The target is an Ada DNA repair metal-binding domain-containing protein, possibly a single domain of it.

Target sequence: MSRPFLLLGPQGQPVQSTEPGTLGGHRQSRIYGRLDCPAALRAMARGGYVAHRVFFLDEATARSAGYRPCAVCMPGEYAKWKVQYSM

Starting nanobody, numbered sequentially along the chain: QVQLVESGGGLVQAGGSLRLSCAASGSTYPAPLMGWYRQAPGKQRDFLAVINLRGLTVYADSVKGRFTISRDNAKNTAYLQMNSLKVEDTAVYYCAAETRRDANKLYWGQGTQVTVSS

The two are predicted to dock like this:
């Protein structure tokens, strides 16, 4: 268990971390979500998902990297994000 | 280091059942996603089923209604119950897991052979 975790940092760059990611993301859509997201399940079923799968330490990092919250598994955060980008 | 070990494969007559297990060892936490895939000779590896930490599942259409994925988070183990097996289900069955250790990576088991005879 000695290998560090490979996550994305606040500029979307690869970073090594001693802590596991708490959120997952999809590099092409620029969406982040909970690790138990049902949309991620469906994406795995369609294939190709793993090549774009990334992980973030926390929500602040994902937002700084330019990802938006998933409307399915994080609807409250998505609503807050959408209002911000509508104004 | 995370290792995935499949078991439960073998030879079975068409119409029969098998239950596969996939134990994830060396993990410090339950895998967020665990799934089952299969590969017949000369074909691409096909998705079968995936399950998340909350027990939500997605199945490939070809196995929906016949196969059931489940998991035991305390044992970090996933199961695939396969009923009404057909000759076309003959393949090597692989377990896969997302471990949050590496971006862009699933961990894979070495596979277990399932052979369905008519």
């Amino acid at each position: 268990m000695s290998r560090p975790f490979l996550l994305l940092g606040p500029q979307g760059q690869p970073v090594q971390s001693t802590e596991p990611g708490t959120l997952g993301g999809h590099r092409q859509s620029r969406i982040y979500g909970r690790l138990d997201c049902p949309a991620a399940l469906r994406a795995m079923a369609r294939g190709g998902y793993v090549a774009h799968r990334v992980f973030f330490l926390d929500e602040a990092t994902a937002r700084s990297a330019g990802y938006r919250p998933c409307a399915v598994c994080m609807p409250g955060e998505y609503a807050k994000w959408k209002v911000q980008y509508s104004m | 280091q995370v290792q995935l070990v499949e078991s439960g494969g073998g030879l079975v007559q068409a119409g029969g059942s098998l239950r596969l297990s996939c134990a994830a060892s060396g993990s410090t936490y339950p895998a967020p996603l665990m799934g089952w895939y299969r590969q017949a000779p000369g074909k691409q590896r096909d998705f079968l089923a995936v399950i998340n930490l909350r027990g939500l599942t997605v199945y490939a259409d070809s196995v929906k209604g016949r196969f059931t994925i489940s998991r035991d988070n305390a044992k970090n183990t996933a199961y695939l119950q396969m009923n009404s097996l057909k000759v076309e289900d003959t393949a090597v069955y692989y377990c896969a897991a997302e471990t949050r250790r590496d971006a862009n990576k699933l961990y894979w088991g070495q596979g277990t052979q399932v052979t369905v005879s008519s």

All structures and binding effects described here are computed, and none is measured.

## V58D, D102I and N104D

Do V58D, D102I and N104D carry a binding penalty? Yes, one is predicted, so the starting design stays the baseline. Originally, binder Val58 in CDR2 packs against target Leu41. In CDR3, Asp102 forms a salt bridge with target Arg3, and Asn104 hydrogen-bonds to target Arg27 and Arg53. The mutant cannot be placed reliably, though a charge beside leucine and a lost salt bridge are plausible costs.

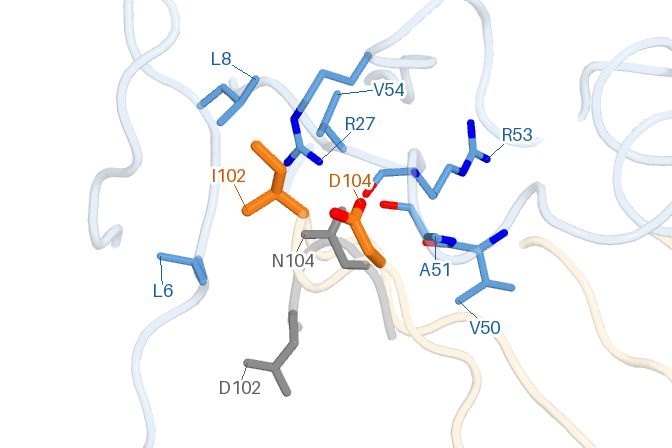
D102I and N104D overlaid on the earlier pose, with old side chains gray, new ones orange and target residues, including Arg27 and Arg53, blue. Here and below, any dashes link polar atoms that lie close in one sampled model; the description keeps to bonds found in a majority of the models.

## N52T and L106F

Does the N52T, L106F mutant keep, gain or lose binding? It likely loses binding and is dropped. Binder Asn52 in CDR2 hydrogen-bonds to the backbone of target Asp36, while Leu106 in CDR3 rests on target Met44 and Val50. The mutant's pose is too uncertain to show what branched threonine or bulky phenylalanine does instead.

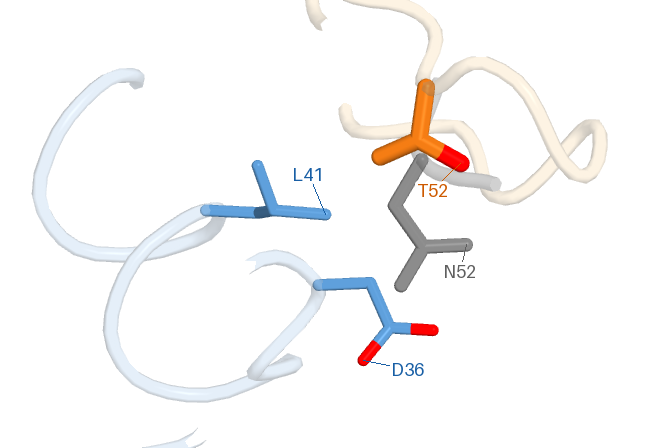
N52T beside target Asp36 and Leu41.

## V58I and A103L

Is the V58I, A103L mutant a downgrade? No, it is a large predicted upgrade and becomes the baseline. Binder Ile58 extends valine's contact with target Leu41 along the helix to Arg42 and Ala45. In CDR3, Ala103 offered a backbone hydrogen bond to target Leu6, whereas Leu103 packs against target Leu6, Leu7 and Val54. Both probably bury more nonpolar surface, but their contributions cannot be separated.

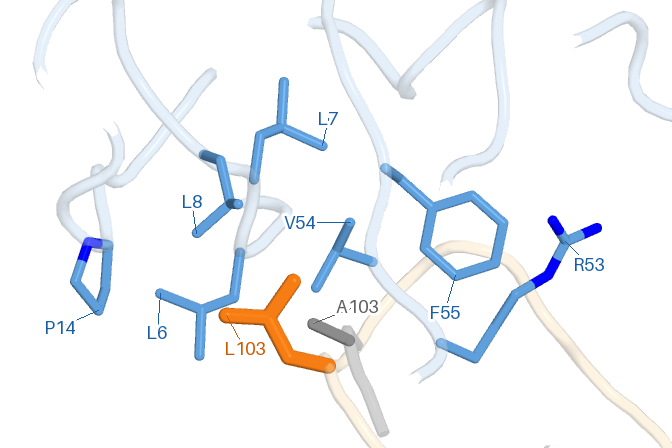
A103L near target Leu6, Leu7 and Val54.

## Y29F, L103E and N104G

How do Y29F, L103E and N104G alter the interaction? The modelled interaction is greatly diminished, and the baseline stands. In CDR1, binder Phe29 keeps tyrosine's contacts with target Phe5 and Pro20. Glu103 gains a salt bridge to target Arg27 but loses Leu7, while Gly104 gives up the Arg27 hydrogen bond and makes only backbone bonds. A carboxylate against target Leu6 and Val54 may cost more than the bridge returns.

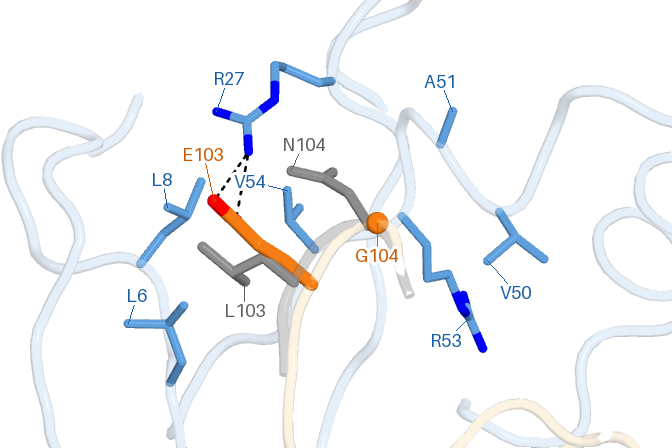
L103E and N104G near target Leu6, Arg27, Arg53 and Val54.

## P32F, L56P and L103G

What do P32F, L56P and L103G mean for target engagement? Engagement is probably weaker, so none is kept. In CDR1, binder Pro32 sat against target Leu35, but Phe32 only grazes target Pro20. Pro56 in CDR2 and Gly103 make no lasting contact, removing leucine's packing at 103. The binder also shifts, pulling its Tyr29 off target Phe5 and Pro20.

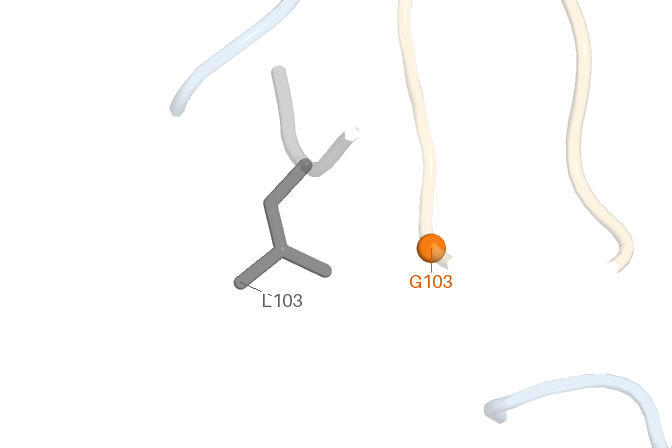
L103G with the old binder overlaid on the new pose, and no target residue near enough to draw.

## P32I, L103P and N104G

Is there a binding penalty from P32I, L103P and N104G? No, the prediction is a bonus, making this the baseline. Binder Ile32 keeps target Leu35 and adds Phe55. Pro103 exchanges target Leu7 for Phe55 while holding Leu6 and Val54. Gly104 sheds asparagine's hydrogen bonds and merely brushes the target. Nonpolar packing around target Phe55 may outweigh those lost bonds.

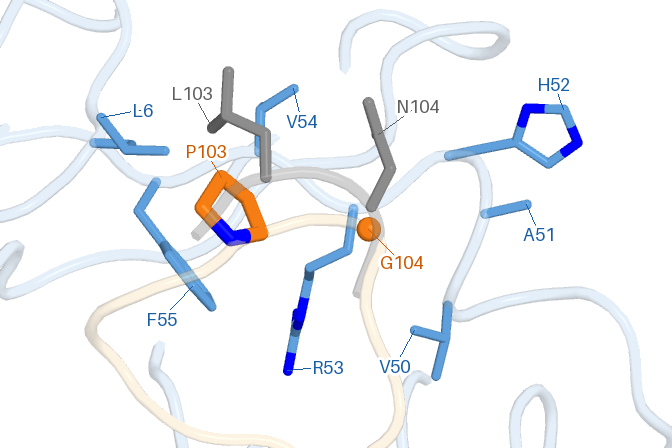
L103P and N104G near target Leu6, Arg53, Val54 and Phe55.

## P103L

Does P103L keep, gain or lose binding? It is expected to lose binding, so proline stays. Binder Leu103 recovers target Leu7 but leaves Phe55. This isolated substitution shows proline is preferred in the current loop, perhaps because its ring reaches Phe55 while restraining the backbone.

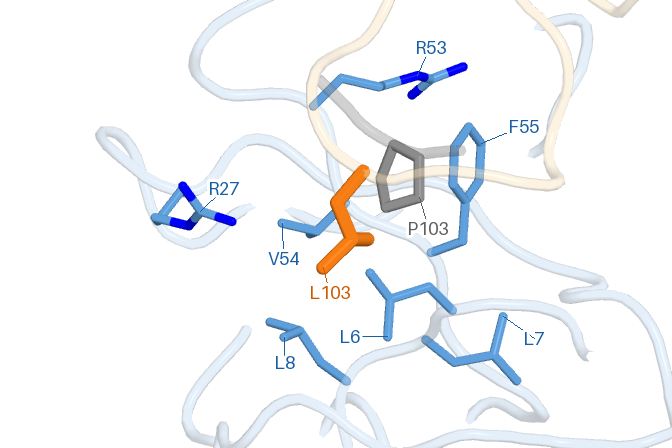
P103L near target Leu6, Leu7, Val54 and Phe55.

## I32R and G104S

Should the I32R, G104S mutant count as a downgrade? Yes, a large predicted one, and it is discarded. Arginine brings charge where binder Ile32 meets nonpolar target Leu35 and Phe55. Serine adds a side chain where Gly104 skims target Val50, Ala51 and Arg53. With no dependable pose, either could be responsible.

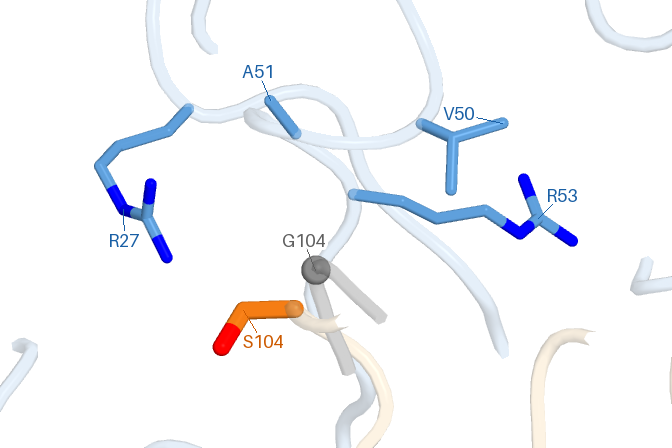
G104S near target Arg27, Val50, Ala51 and Arg53.

## I58L

How does I58L change the interaction? The computed interaction is about the same, and isoleucine stays. Binder Leu58 holds target Leu41 and Arg42 but loses Ala45, suggesting that this helix face accepts either hydrophobic shape.

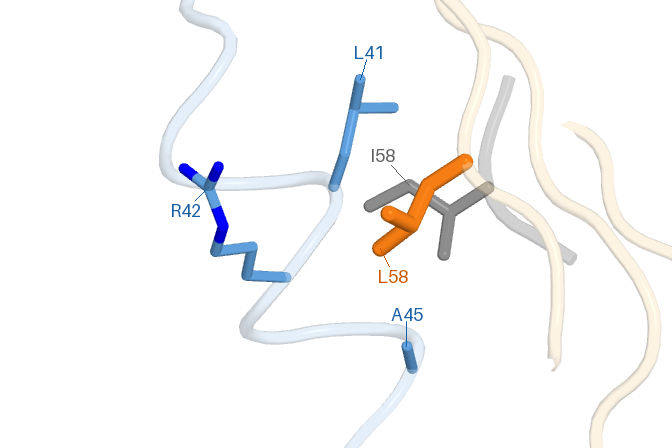
I58L against target Leu41, Arg42 and Ala45.

## L33I

What follows from L33I for target engagement? Engagement is probably stronger, and the mutant becomes the baseline. In CDR1, binder Leu33 had come to pack only on target Met44, while Ile33 reaches both Leu41 and Met44. Binder Leu106 also picks up that methionine. Branching nearer the backbone seems to fit this helix better at no added size.

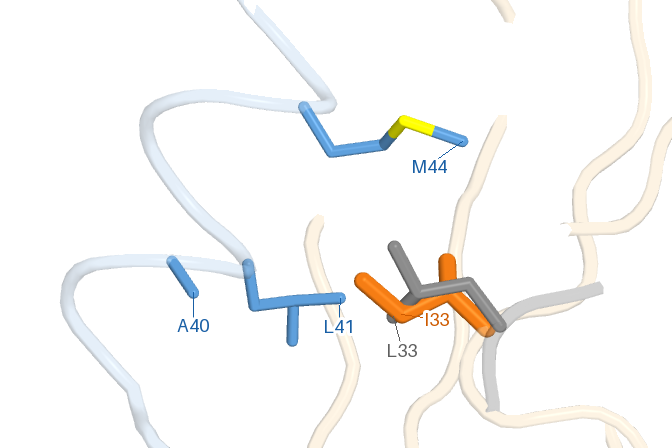
L33I against target Ala40, Leu41 and Met44.

## N52H and G104Y

Do N52H and G104Y bring a binding penalty? Yes, a large one is predicted, and neither is kept. Binder His52 keeps the backbone bond to target Asp36 and adds one to Leu35. Tyr104 spreads over target Arg27 and Ala51 through Val54, where glycine hardly touched. However, binder Pro103 loses target Phe55 and Ile58 loses target Ala45, so the added bulk may disturb existing packing.

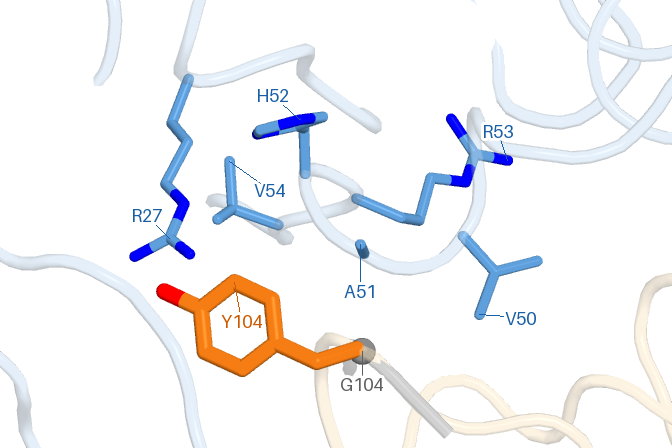
G104Y near target Arg27, Ala51, His52, Arg53 and Val54.

## I51W and L56F

Does the I51W, L56F mutant keep, gain or lose binding? A loss is likely, leaving the baseline unchanged. In CDR2, binder Trp51 only grazes target Leu41, as isoleucine did. Phe56 keeps leucine's contact with target Pro38 but loses Leu41, and binder Ile32 leaves target Leu35. The rings apparently add bulk without useful packing.

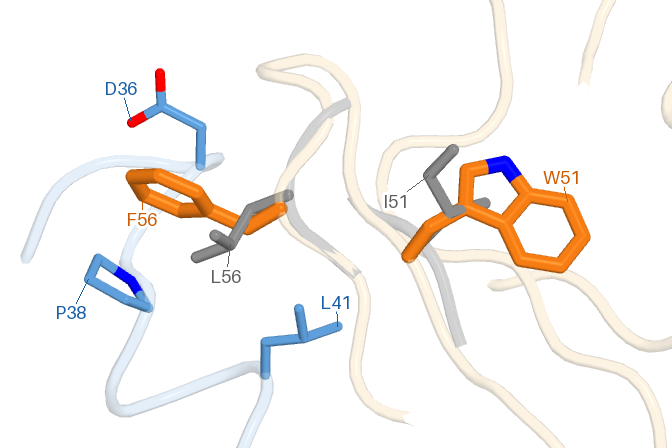
L56F and I51W near target Asp36, Pro38 and Leu41.

## T99D, D102E and P103L

Are T99D, D102E and P103L together a downgrade? Yes, by prediction, so they are dropped. In CDR3, binder Asp99 and Glu102 touch the target only lightly, like their predecessors. Leu103 gains target Leu7, Leu8 and Val54 but again gives up Phe55. Since P103L is unfavorable alone, it could explain the decline.

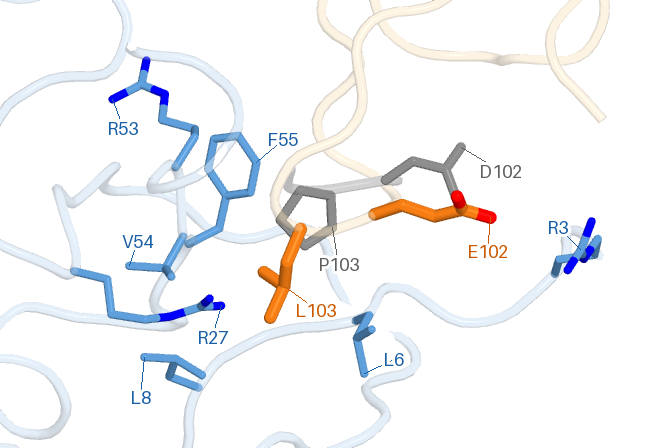
P103L and D102E near target Arg3, Leu6, Val54 and Phe55.

## I58F and R100I

How do I58F and R100I affect the interaction? The modelled interaction is essentially unaltered, and the baseline stands. Binder Phe58 keeps target Arg42 and Ala45 but loses Leu41. In CDR3, Ile100 packs against target Phe5, Pro20, Leu35 and Phe55, which arginine only brushed. A gain and a loss may cancel, or both may be neutral.

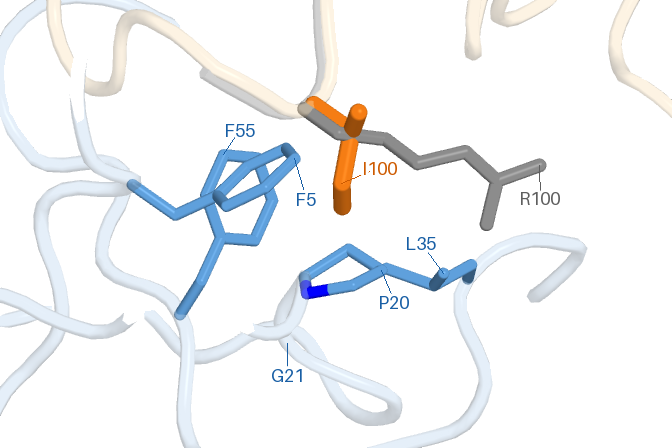
R100I among target Phe5, Pro20, Leu35 and Phe55.

## D102S

What does D102S do to target engagement? Probably little, and aspartate stays. Binder Asp102 no longer has its original salt bridge to target Arg3 and just grazes Phe55. Ser102 makes no persistent contact, so this side chain appears to contribute little now.

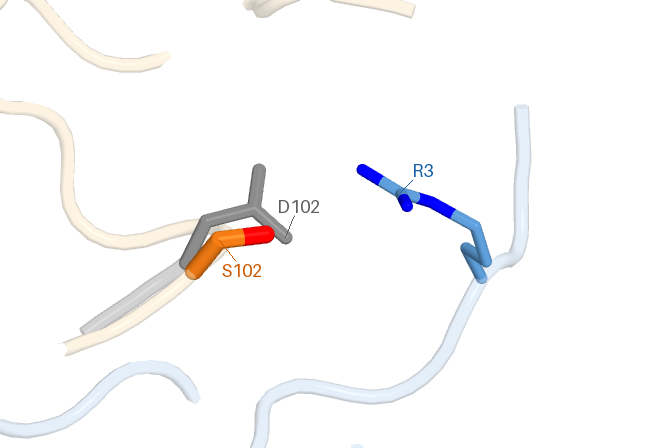
D102S near target Arg3.

## N52D, D102E and P103L

Is there a penalty from N52D, D102E and P103L? Yes, a large predicted binding penalty, and the mutant is dropped. Binder Asp52 keeps target Leu41 but loses asparagine's hydrogen bond and packing with target Asp36. Glu102 stays peripheral, and Leu103 again leaves target Phe55. The loss exceeds that of the similar mutant with T99D, which suggests repulsion between the two aspartates.

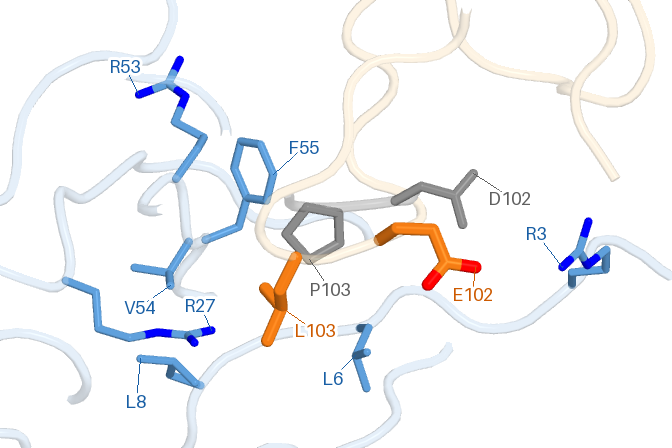
P103L and D102E near target Arg3, Leu6, Val54 and Phe55.

## N52G

Does N52G keep, gain or lose binding? It is expected to keep binding, and asparagine stays. Binder Gly52 loses the hydrogen bond to target Asp36 and hardly touches Asp36 or Leu41. That bond appears dispensable, perhaps because binder Ile33, Tyr37 and Val50 gain contacts along the target helix.

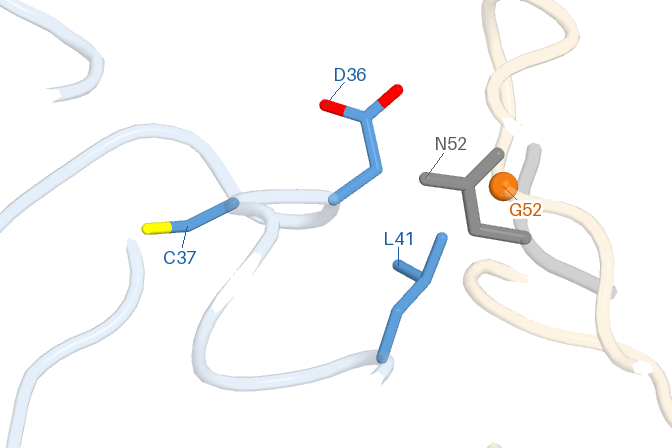
N52G near target Asp36, Cys37 and Leu41.

## K105Y

Is K105Y a downgrade? No, it is predicted to be a lateral move and is not adopted. Lysine and tyrosine at this CDR3 position both just skim target Val50, so neither charge nor ring seems to matter much.

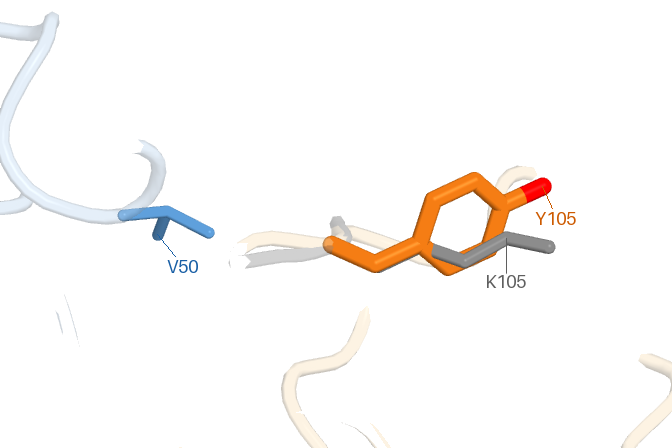
K105Y near target Val50.

## I51V

How does I51V alter the interaction? The computed interaction hardly changes, so isoleucine stays. Both binder side chains only brush target Leu41, and trimming a carbon removes no evident packing.

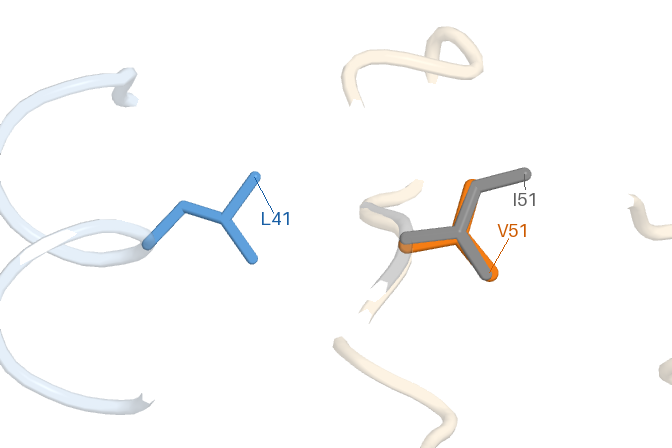
I51V near target Leu41.

## What the predictions favor

The best design carries P32I, L33I, V58I, A103P and N104G. It is predicted to bind far better than the start, with a confidently modelled interface.

Final sequence: QVQLVESGGGLVQAGGSLRLSCAASGSTYPAIIMGWYRQAPGKQRDFLAVINLRGLTIYADSVKGRFTISRDNAKNTAYLQMNSLKVEDTAVYYCAAETRRDPGKLYWGQGTQVTVSS

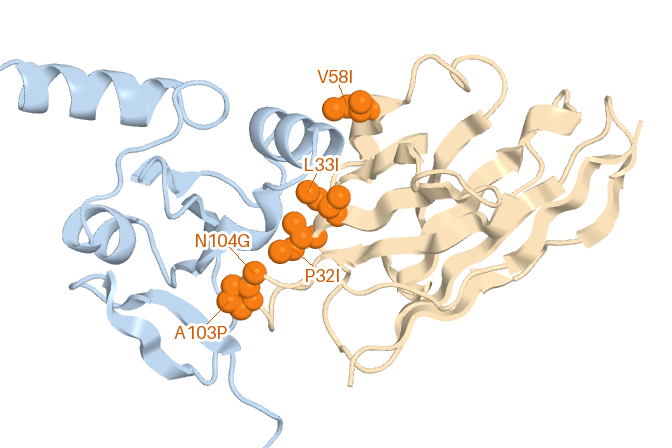
The final complex, with the target pale blue, the binder pale orange and side chains that differ from the start as orange spheres.

The predictions favor compact nonpolar side chains on two target surfaces. On the helix bearing target Leu41, Met44 and Ala45, binder position 33 prefers isoleucine to leucine and 58 accepts either, with Leu56 and Leu106 alongside. Around target Leu6, Leu35 and Phe55, the favored arrangement is binder Ile32 and Pro103, followed by Gly104. Only the preferences at 33 and 103 come from isolated substitutions.

The design also retains binder Tyr29 on target Phe5 and Pro20, Arg101 on target Arg3 and Phe5, and salt bridges from binder Arg54 to target Asp36 and binder Glu98 to target Arg53. Position 52 accepts asparagine or glycine, while 51, 102 and 105 tolerate modest changes.

Avoid leucine in place of Pro103. The combined mutants also argue, less directly, against charge at 32, 58 or 103, an acid at 52, and bulky rings at 51, 56 or 104.